The binder covered a patch of a Bacteroidota GIY-YIG nuclease family protein made up of one face of a helix, the neighbouring strands and nearby loop residues. The binder was an antibody Fv. All structures and binding effects described here came from computation, and none was measured in a laboratory.

Target sequence: MNSPLPYCVYILFSEKDYLLYIGFTANLKKRIETHNAGGNKSTAYRRPLQLIFCEYYIFEQDARKREKYFKTTMGKKAIKLMLAGTLEKLGYKSFQTIKLSILHEDE

Starting binder: VH: EVQLVESGGGLVQPGGSLRLSCAASGFSIRRYAIHWVRQAPGKGLEWVARISLSSGTTRYADSVKGRFTISADTSKNTAYLQMNSLRAEDTAVYYCARDGPSITLVPTGFEYWGQGTLVTVSS VL: DIQMTQSPSSLSASVGDRVTITCRASQDISRFLFNALAWYQQKPGKAPKLLIYWASSLQSGVPSRFSGSGSGTDFTLTISSLQPEDFATYYCQQSGSGIYTFGQGTKVEIK

The two are predicted to dock like this:
């Protein structure tokens, strides 16, 4: 089961802290297995996690630029608009809550 | 700390009814699906039913459709299996079980199980 | 309906042997990035214990001698070096259709 394109930007929701994790990967399947098993230092203590968004790119540079954007204040506002229904259903805490929702992939 | 405790098993005549309970602790049944799985004496496992309050769905094995109803009471954190029109082939140990957490919508199997409750259907 | 066919129905093996159990689904059970297949161990008088999920992911607390492989319709559970505590019945389970189906089980006896 291969991805539709080589590079993926993805968003996880933590059911423990109700905040997000934004990541980049060239292998979403392996990265998801690692997160689920607690093998990612940034998310191990934030489990359970739920994959709520992914998008795919042909060029790595475009995917990494998108990941960076999502981690900015403007990018987080965009995520709230893009995923408004999903985040409301899940009980997502505002970015105004002082919790780090972002620790990057170990790569 | 996650626990599932079944109760309500017993002896019942064919055509009778029985209600099983699955009391959950250490998690909310609003967030995790609850399943019933049965095992007839000396036989394999058979999935019976699933309730998911988060998706608002119930599912049943064909062998029990129309006779069994799965339900839940969130105030008691308890799921139920109402069994009607019972038959001898419904004789089994009934387990309740919970899915493991899944980072995707693809299920990860049943991580937690209760101890089982015996239902015997005989004249 | 997705039927699950396990083989063998039973086997006897010595401590230290490599044991394989197969499971075949009547339809492809690949979903998104994963196969919707789990493996369970059950000892007499006990509830089943989850060993493997997504066909190949080892459940927490399960010894590394257990492994799962396969995709689509054909799946294998392997015990690399059989131990006395591995005497049990093993079940595969599909979850790819919104209903759940177990294989008929494989009884493993230690000699």
């Amino acid at each position: 089961m291969n991805s539709p394109l080589p590079y993926c930007v993805y968003i996880l929701f933590s059911e423990k802290d109700y905040l997000l994790y934004i990541g980049f990967t060239a292998n979403l399947k392996k990265r998801i297995e690692t997160h689920n098993a607690g093998g990612n230092k940034s998310t191990a203590y934030r489990r359970p996690l739920q994959l709520i968004f992914c998008e795919y790119y042909i060029f790595e540079q475009d995917a990494r630029k998108r990941e960076k954007y999502f981690k900015t204040t403007m990018g987080k506002k965009a995520i709230k608009l893009m995923l408004a229904g999903t985040l409301e259903k899940l009980g997502y805490k505002s970015f105004q809550t002082i919790k780090l929702s972002i620790l990057h992939e170990d790569e | 700390e996650v626990q599932l405790v079944e109760s309500g098993g017993g002896l019942v005549q064919p055509g009778g009814s029985l209600r099983l309970s699955c009391a959950a602790s250490g998690f909310s049944i609003r967030r995790y699906a609850i399943h019933w799985v049965r095992q007839a004496p000396g036989k394999g496992l058979e999935w019976v039913a699933r309730i998911s309050l988060s998706s608002g769905t119930t599912r049943y094995a064909d062998s029990v459709k129309g006779r069994f109803t799965i339900s839940a009471d969130t105030s008691k954190n308890t799921a139920y299996l109402q069994m009607n029109s019972l038959r001898a082939e419904d004789t089994a140990v009934y387990y309740c079980a919970r899915d493991g957490p899944s980072i995707t919508l693809v299920p990860t199997g049943f991580e937690y199980w209760g101890q089982g409750t015996l239902v015997t259907v005989s004249s | 309906d997705i039927q699950m066919t396990q083989s063998p129905s039973s086997l006897s093996a010595s401590v230290g042997d490599r044991v394989t159990i197969t499971c075949r689904a009547s339809q492809d059970i690949s979903r998104f990035l994963f196969n919707a297949l789990a493996w369970y161990q059950q000892k007499p008088g006990k509830a089943p214990k989850l060993l493997i999920y997504w066909a190949s992911s080892l459940q927490s607390g399960v010894p590394s001698r257990f492994s799962g492989s396969g995709s689509g319709t054909d799946f294998t559970l392997t015990i690399s070096s059989l131990q006395p505590e591995d005497f049990a019945t093993y079940y595969c389970q599909q979850s790819g259709s919104g209903i759940y189906t177990f294989g008929q089980g494989t009884k493993v006896e230690i000699k």

H: and L: mark the binder's heavy and light chains, and residues without a prefix belong to the target. Numbering is sequential along each chain rather than following an antibody scheme.

At the start, H:I103 in CDR-H3 lay between helix residues I32 and N36 and strand residues L12, L49 and Q50, and made a backbone-to-backbone hydrogen bond with L51. H:P101 rested on P48. The light chain covered the helix from L28 to N36, with framework residue L:Y53 hydrogen-bonded to N36.

## Trial 1: CDR-H3

H:T104→V was predicted to be very harmful. The threonine had only grazed I32, and the variant could not be placed reliably on the target. Valine keeps threonine's shape but replaces its hydroxyl with a methyl, and so slight a contact did not explain the loss.

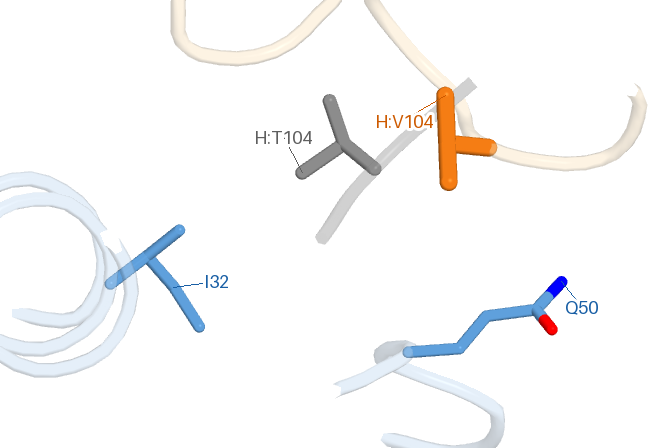
H:T104→V near I32 and Q50, overlaid on the earlier pose, with the old side chain gray, the new one orange and target residues blue. In every panel, a dashed line is a polar contact in that particular model; the text counts only contacts that most of the models share.

## Trial 2: CDR-H3

H:I103→V + H:L105→P underperformed badly in silico. The pair shortened a central side chain and put backbone-restricting proline at a position without steady target contact. No dependable pose emerged, and the effects could not be separated.

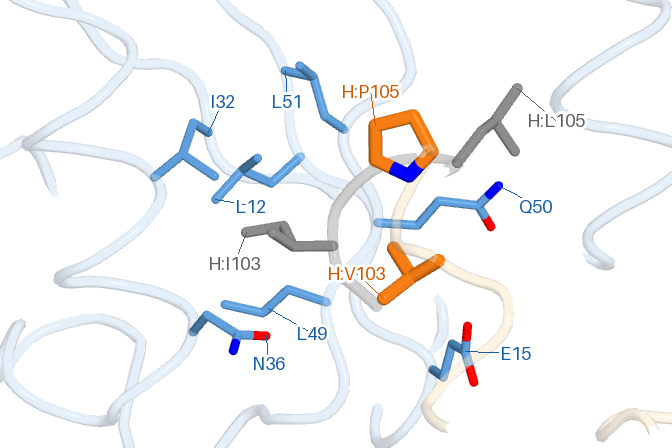
H:I103→V + H:L105→P overlaid on the earlier pose, with target residues including I32, N36 and L51.

## Trial 3: CDR-H1 and CDR-L1

H:Y32→W + L:F32→W was superior by the score, and both edits were carried forward. H:W32 packed against P48, which tyrosine had merely brushed. L:W32 reached L28, I32 and C54 as well as phenylalanine's partner, L51. Nearby, H:I103 exchanged packing on L12 for L51, and H:T104 settled against I32. The larger rings probably covered nonpolar surface more fully, though neither could be credited alone.

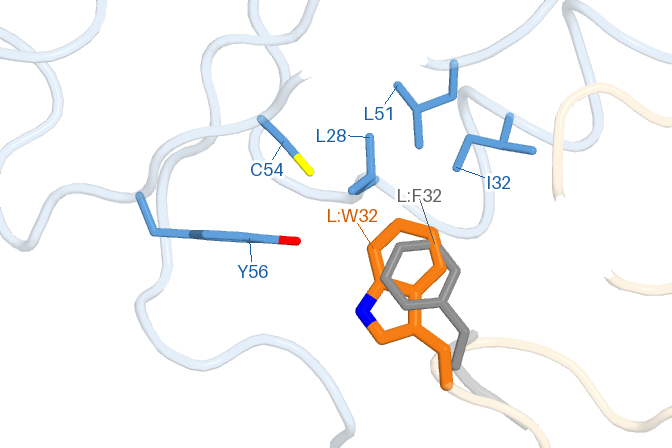
L:F32→W with L28, I32, L51, C54 and Y56.

## Trial 4: CDR-L1, framework and CDR-L2

With L:F34→Q + L:Y53→W + L:S56→Q, the design was far inferior by the score. L:F34 had packed on K29, I32 and E33, L:Y53 had bonded to N36, and L:S56 had skimmed E33. Losing the phenyl ring or the tyrosine hydroxyl may have mattered, but the variant's position was too uncertain to tell.

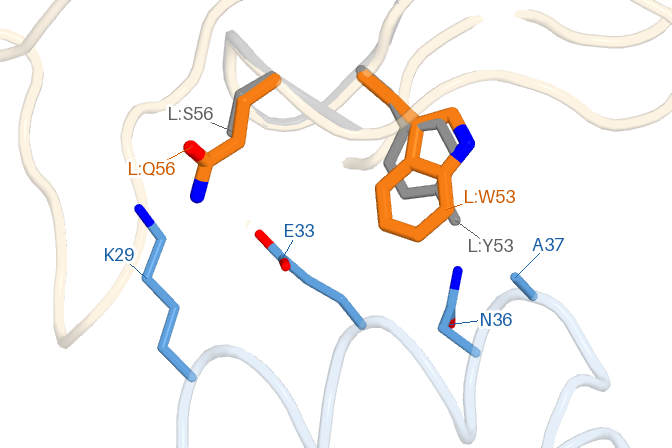
L:Y53→W + L:S56→Q overlaid on the earlier pose, beside K29, E33, N36 and A37.

## Trial 5: CDR-H1 and CDR-L1

H:R31→A + L:L33→K was predicted to do great harm. Alanine could not keep the arginine's salt bridge with E15, while lysine brought positive charge to where leucine had packed on L28 and K29. Either could have been responsible, and no trustworthy complex was obtained.

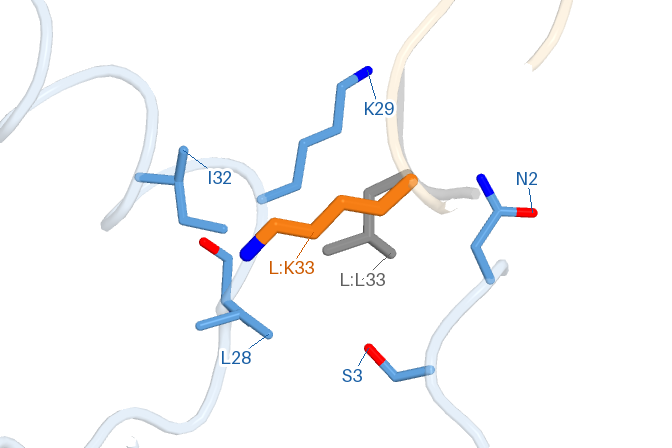
L:L33→K overlaid on the earlier pose, near L28, K29 and I32.

## Trial 6: CDR-H3

H:I103→V outperformed the best design so far in silico and was kept. Valine retained the packing on I32, H35, N36 and L51 and the backbone hydrogen bonds to N36 and L51, but let go of L49 and Q50. The contacts did not explain the gain, though the smaller side chain may have fitted more easily. Unlike in trial 2, the edit came alone and with the new tryptophans present.

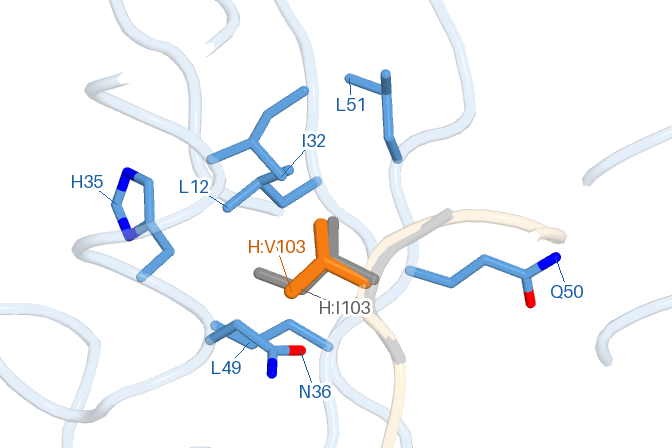
H:I103→V among target residues including I32, H35, N36 and L51.

## Trial 7: CDR-L1

L:S30→Q was predicted to be harmless but no help, and was not retained. Serine had no steady partner and the longer glutamine only just reached N2, suggesting a peripheral position.

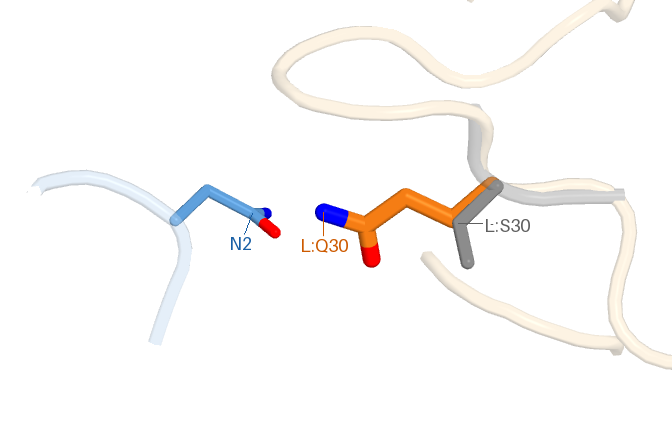
L:S30→Q beside N2.

## Trial 8: CDR-H2 and CDR-L1

H:S55→E + L:W32→F fell far behind in silico. Phenylalanine held L51 but lost L28 and C54, while glutamate grazed K89 from a position that had lacked steady contact. The binder shifted, with H:R31 meeting Y18 and L90 and H:S54 bonding to K89. Meanwhile H:V103 lost I32, H35 and its bond to N36. The tryptophan may have helped hold the pose, but the glutamate could also have disturbed it.

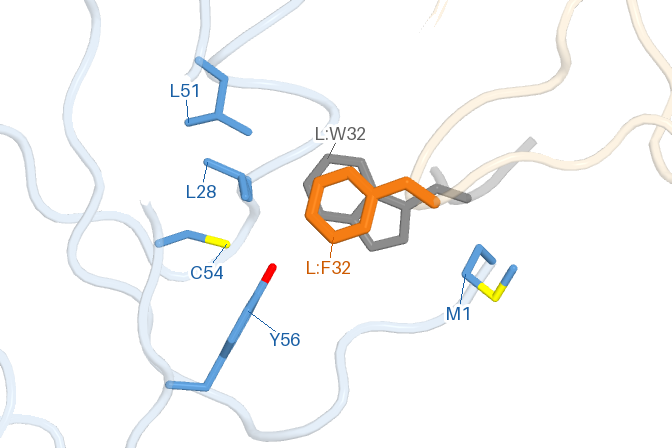
L:W32→F with target residues including L28, L51 and C54.

## Trial 9: CDR-H1 and CDR-H3

H:W32→Y + H:V103→I + H:T104→I was greatly inferior by the score. It shrank the ring on P48 and enlarged adjacent side chains that both touched I32. Crowding was a possible cause, but no reliable pose was available to show it.

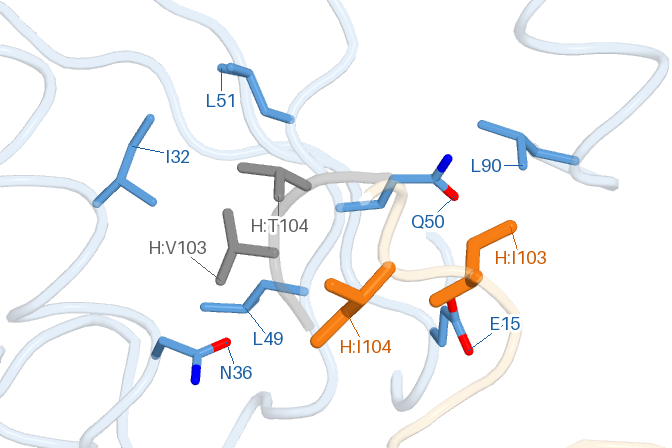
H:V103→I + H:T104→I overlaid on the earlier pose, near I32, N36, Q50 and L51.

## Trial 10: CDR-H3

H:D99→E left the score essentially level and was set aside. It lengthened the side chain without changing its charge, and neither residue touched the target steadily.

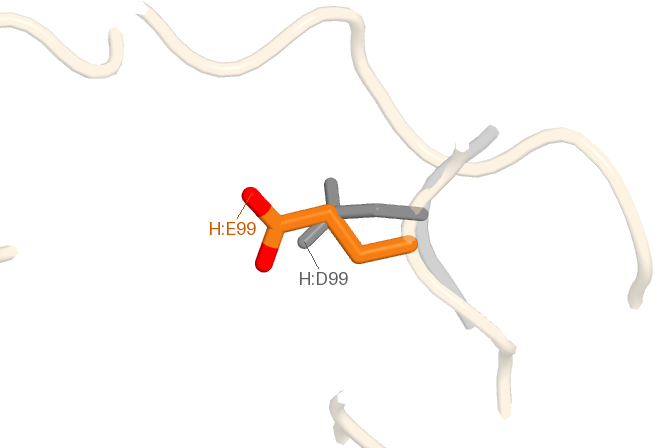
H:D99→E, with the old binder overlaid on the new pose and no target residue close enough to draw.

## Trial 11: CDR-L2

L:W54→H underperformed severely in silico. Tryptophan had spread across I32, E33 and N36, and with histidine the binder found no well-defined position. The smaller, more polar ring presumably could not cover that stretch of helix.

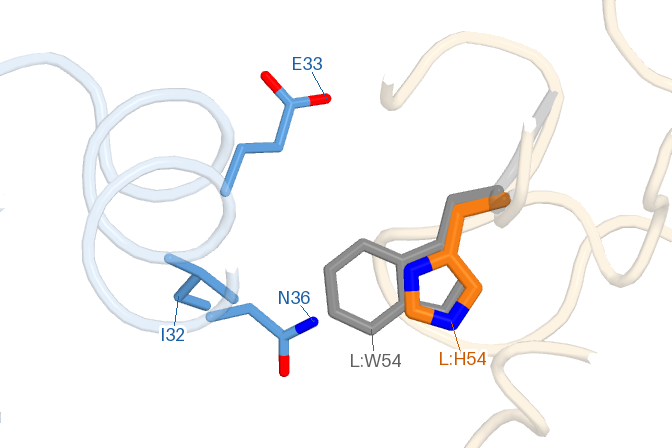
L:W54→H overlaid on the earlier pose, against I32, E33 and N36.

## Trial 12: CDR-H3, CDR-L1 and CDR-L2

The prediction for H:V103→T + L:L33→I + L:W54→I was one of serious harm. Together the edits put a hydroxyl near I32 and L51, changed the branching against L28 and removed the ring along the helix. Any of them might have cost the design its confident placement.

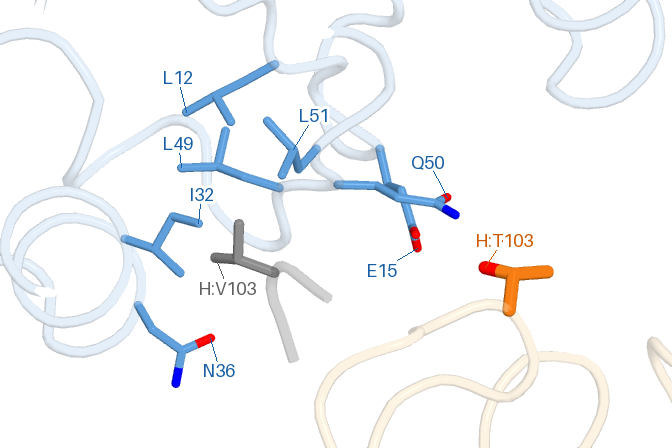
H:V103→T overlaid on the earlier pose, among target residues including I32, N36 and L51.

## Trial 13: CDR-H3

H:D99→E + H:T104→V + H:L105→P was far superior by the score, and all were carried forward. H:V104 packed on L51 as well as threonine's partner I32, a setting suited to a nonpolar side chain. H:P105 gave up a faint touch on Q50 and may have stiffened the loop, while H:E99 still had no steady partner.

The valine and proline had appeared in the losing trials 1 and 2, and the glutamate alone had been neutral. The benefit therefore seemed to depend on the combination or on the edits already kept.

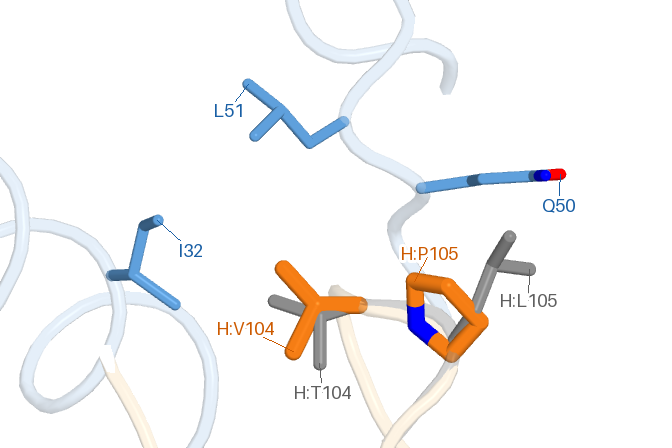
H:T104→V + H:L105→P with I32, Q50 and L51.

## Trial 14: CDR-L2

L:S57→G was predicted to be harmful. Serine had hydrogen-bonded to E33, and glycine, lacking a side chain, lost that contact. The H:R31 salt bridge to E15 also disappeared, and new packing of L:L33 on N2 apparently did not compensate.

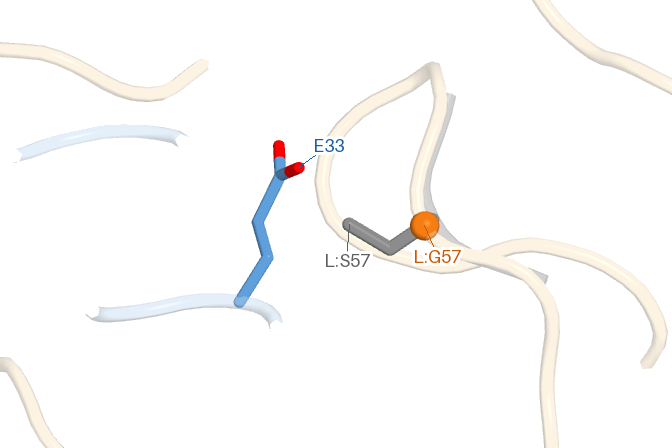
L:S57→G beside E33.

## Trial 15: CDR-H1, CDR-H3 and CDR-L1

H:W32→Y + H:V103→I + L:W32→F, all returns to starting residues, underperformed in silico. Tyrosine lost P48 and phenylalanine lost L28 and I32, while isoleucine added Q50. The H:R31 salt bridge and a backbone hydrogen bond from H:P101 to N36 also went. This agreed with trials 3 and 6 without isolating any edit.

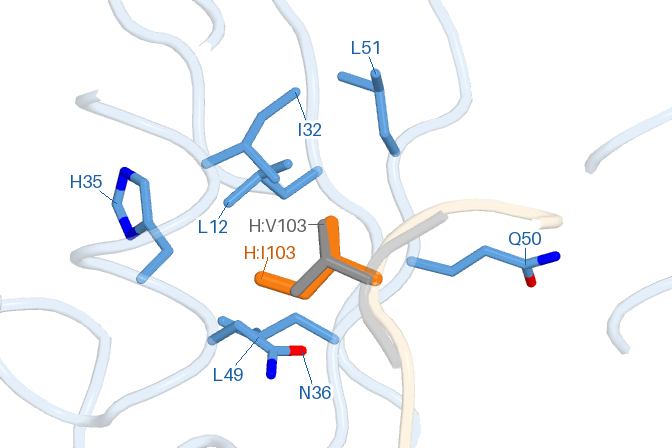
H:V103→I among target residues including I32, N36, Q50 and L51.

## Trial 16: CDR-H3

H:V103→W proved much inferior by the score. Valine had nestled among I32, H35, N36, L49 and L51, and the variant yielded no credible pose. Tryptophan was probably too bulky to sit there while the backbone bonded to N36 and L51.

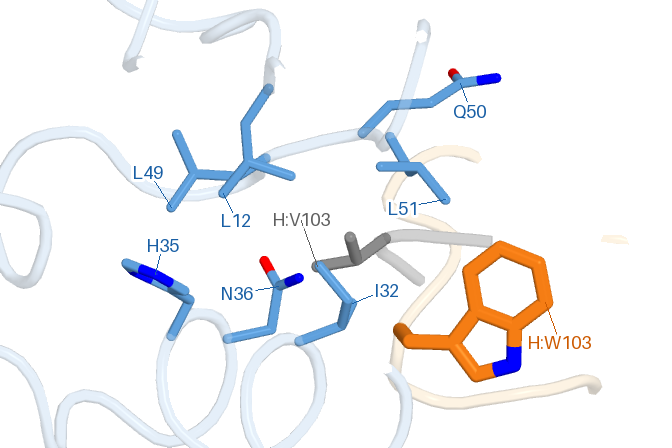
H:V103→W overlaid on the earlier pose, among target residues including I32, H35, N36 and L51.

## What the target wanted

The best design was that of trial 13, carrying H:Y32→W + H:D99→E + H:I103→V + H:T104→V + H:L105→P + L:F32→W. It far outperformed the start in silico, with a confidently predicted interface.

Final binder: VH: EVQLVESGGGLVQPGGSLRLSCAASGFSIRRWAIHWVRQAPGKGLEWVARISLSSGTTRYADSVKGRFTISADTSKNTAYLQMNSLRAEDTAVYYCAREGPSVVPVPTGFEYWGQGTLVTVSS VL: DIQMTQSPSSLSASVGDRVTITCRASQDISRWLFNALAWYQQKPGKAPKLLIYWASSLQSGVPSRFSGSGSGTDFTLTISSLQPEDFATYYCQQSGSGIYTFGQGTKVEIK

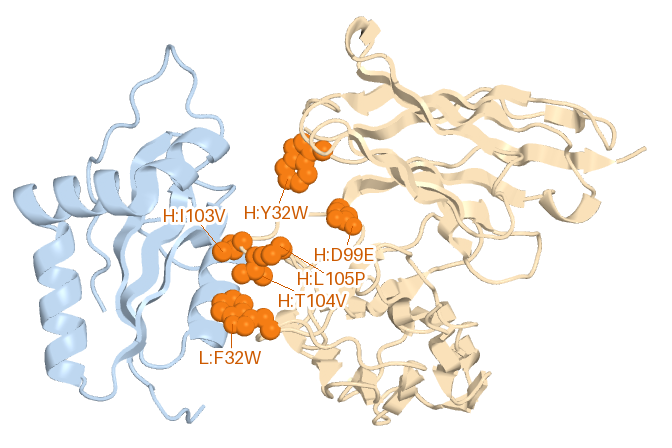
The final complex, with the target pale blue, the binder pale orange and side chains that differ from the start as orange spheres.

The predictions favored compact, nonpolar side chains against I32 and L51. Valine served at H:103, with its backbone bonded to N36 and L51, and at H:104 in the design that also held H:E99 and H:P105. Around this centre they favored broad nonpolar cover: L:W32 over L28, I32 and L51, H:W32 on P48, and L:W54, L:F34 and L:L33 along the helix. Polar partners completed the interface, with L:S57 at E33, L:Y53 at N36 and H:R31 at E15. Support was most direct for H:V103, L:W54 and L:S57, each tested singly.

The predictions argued against a bulky residue at H:103, a smaller, more polar ring at L:54 and loss of the hydroxyl at L:57. They also discouraged polar replacements at H:103, L:33 and L:34, though these were tried only alongside other edits.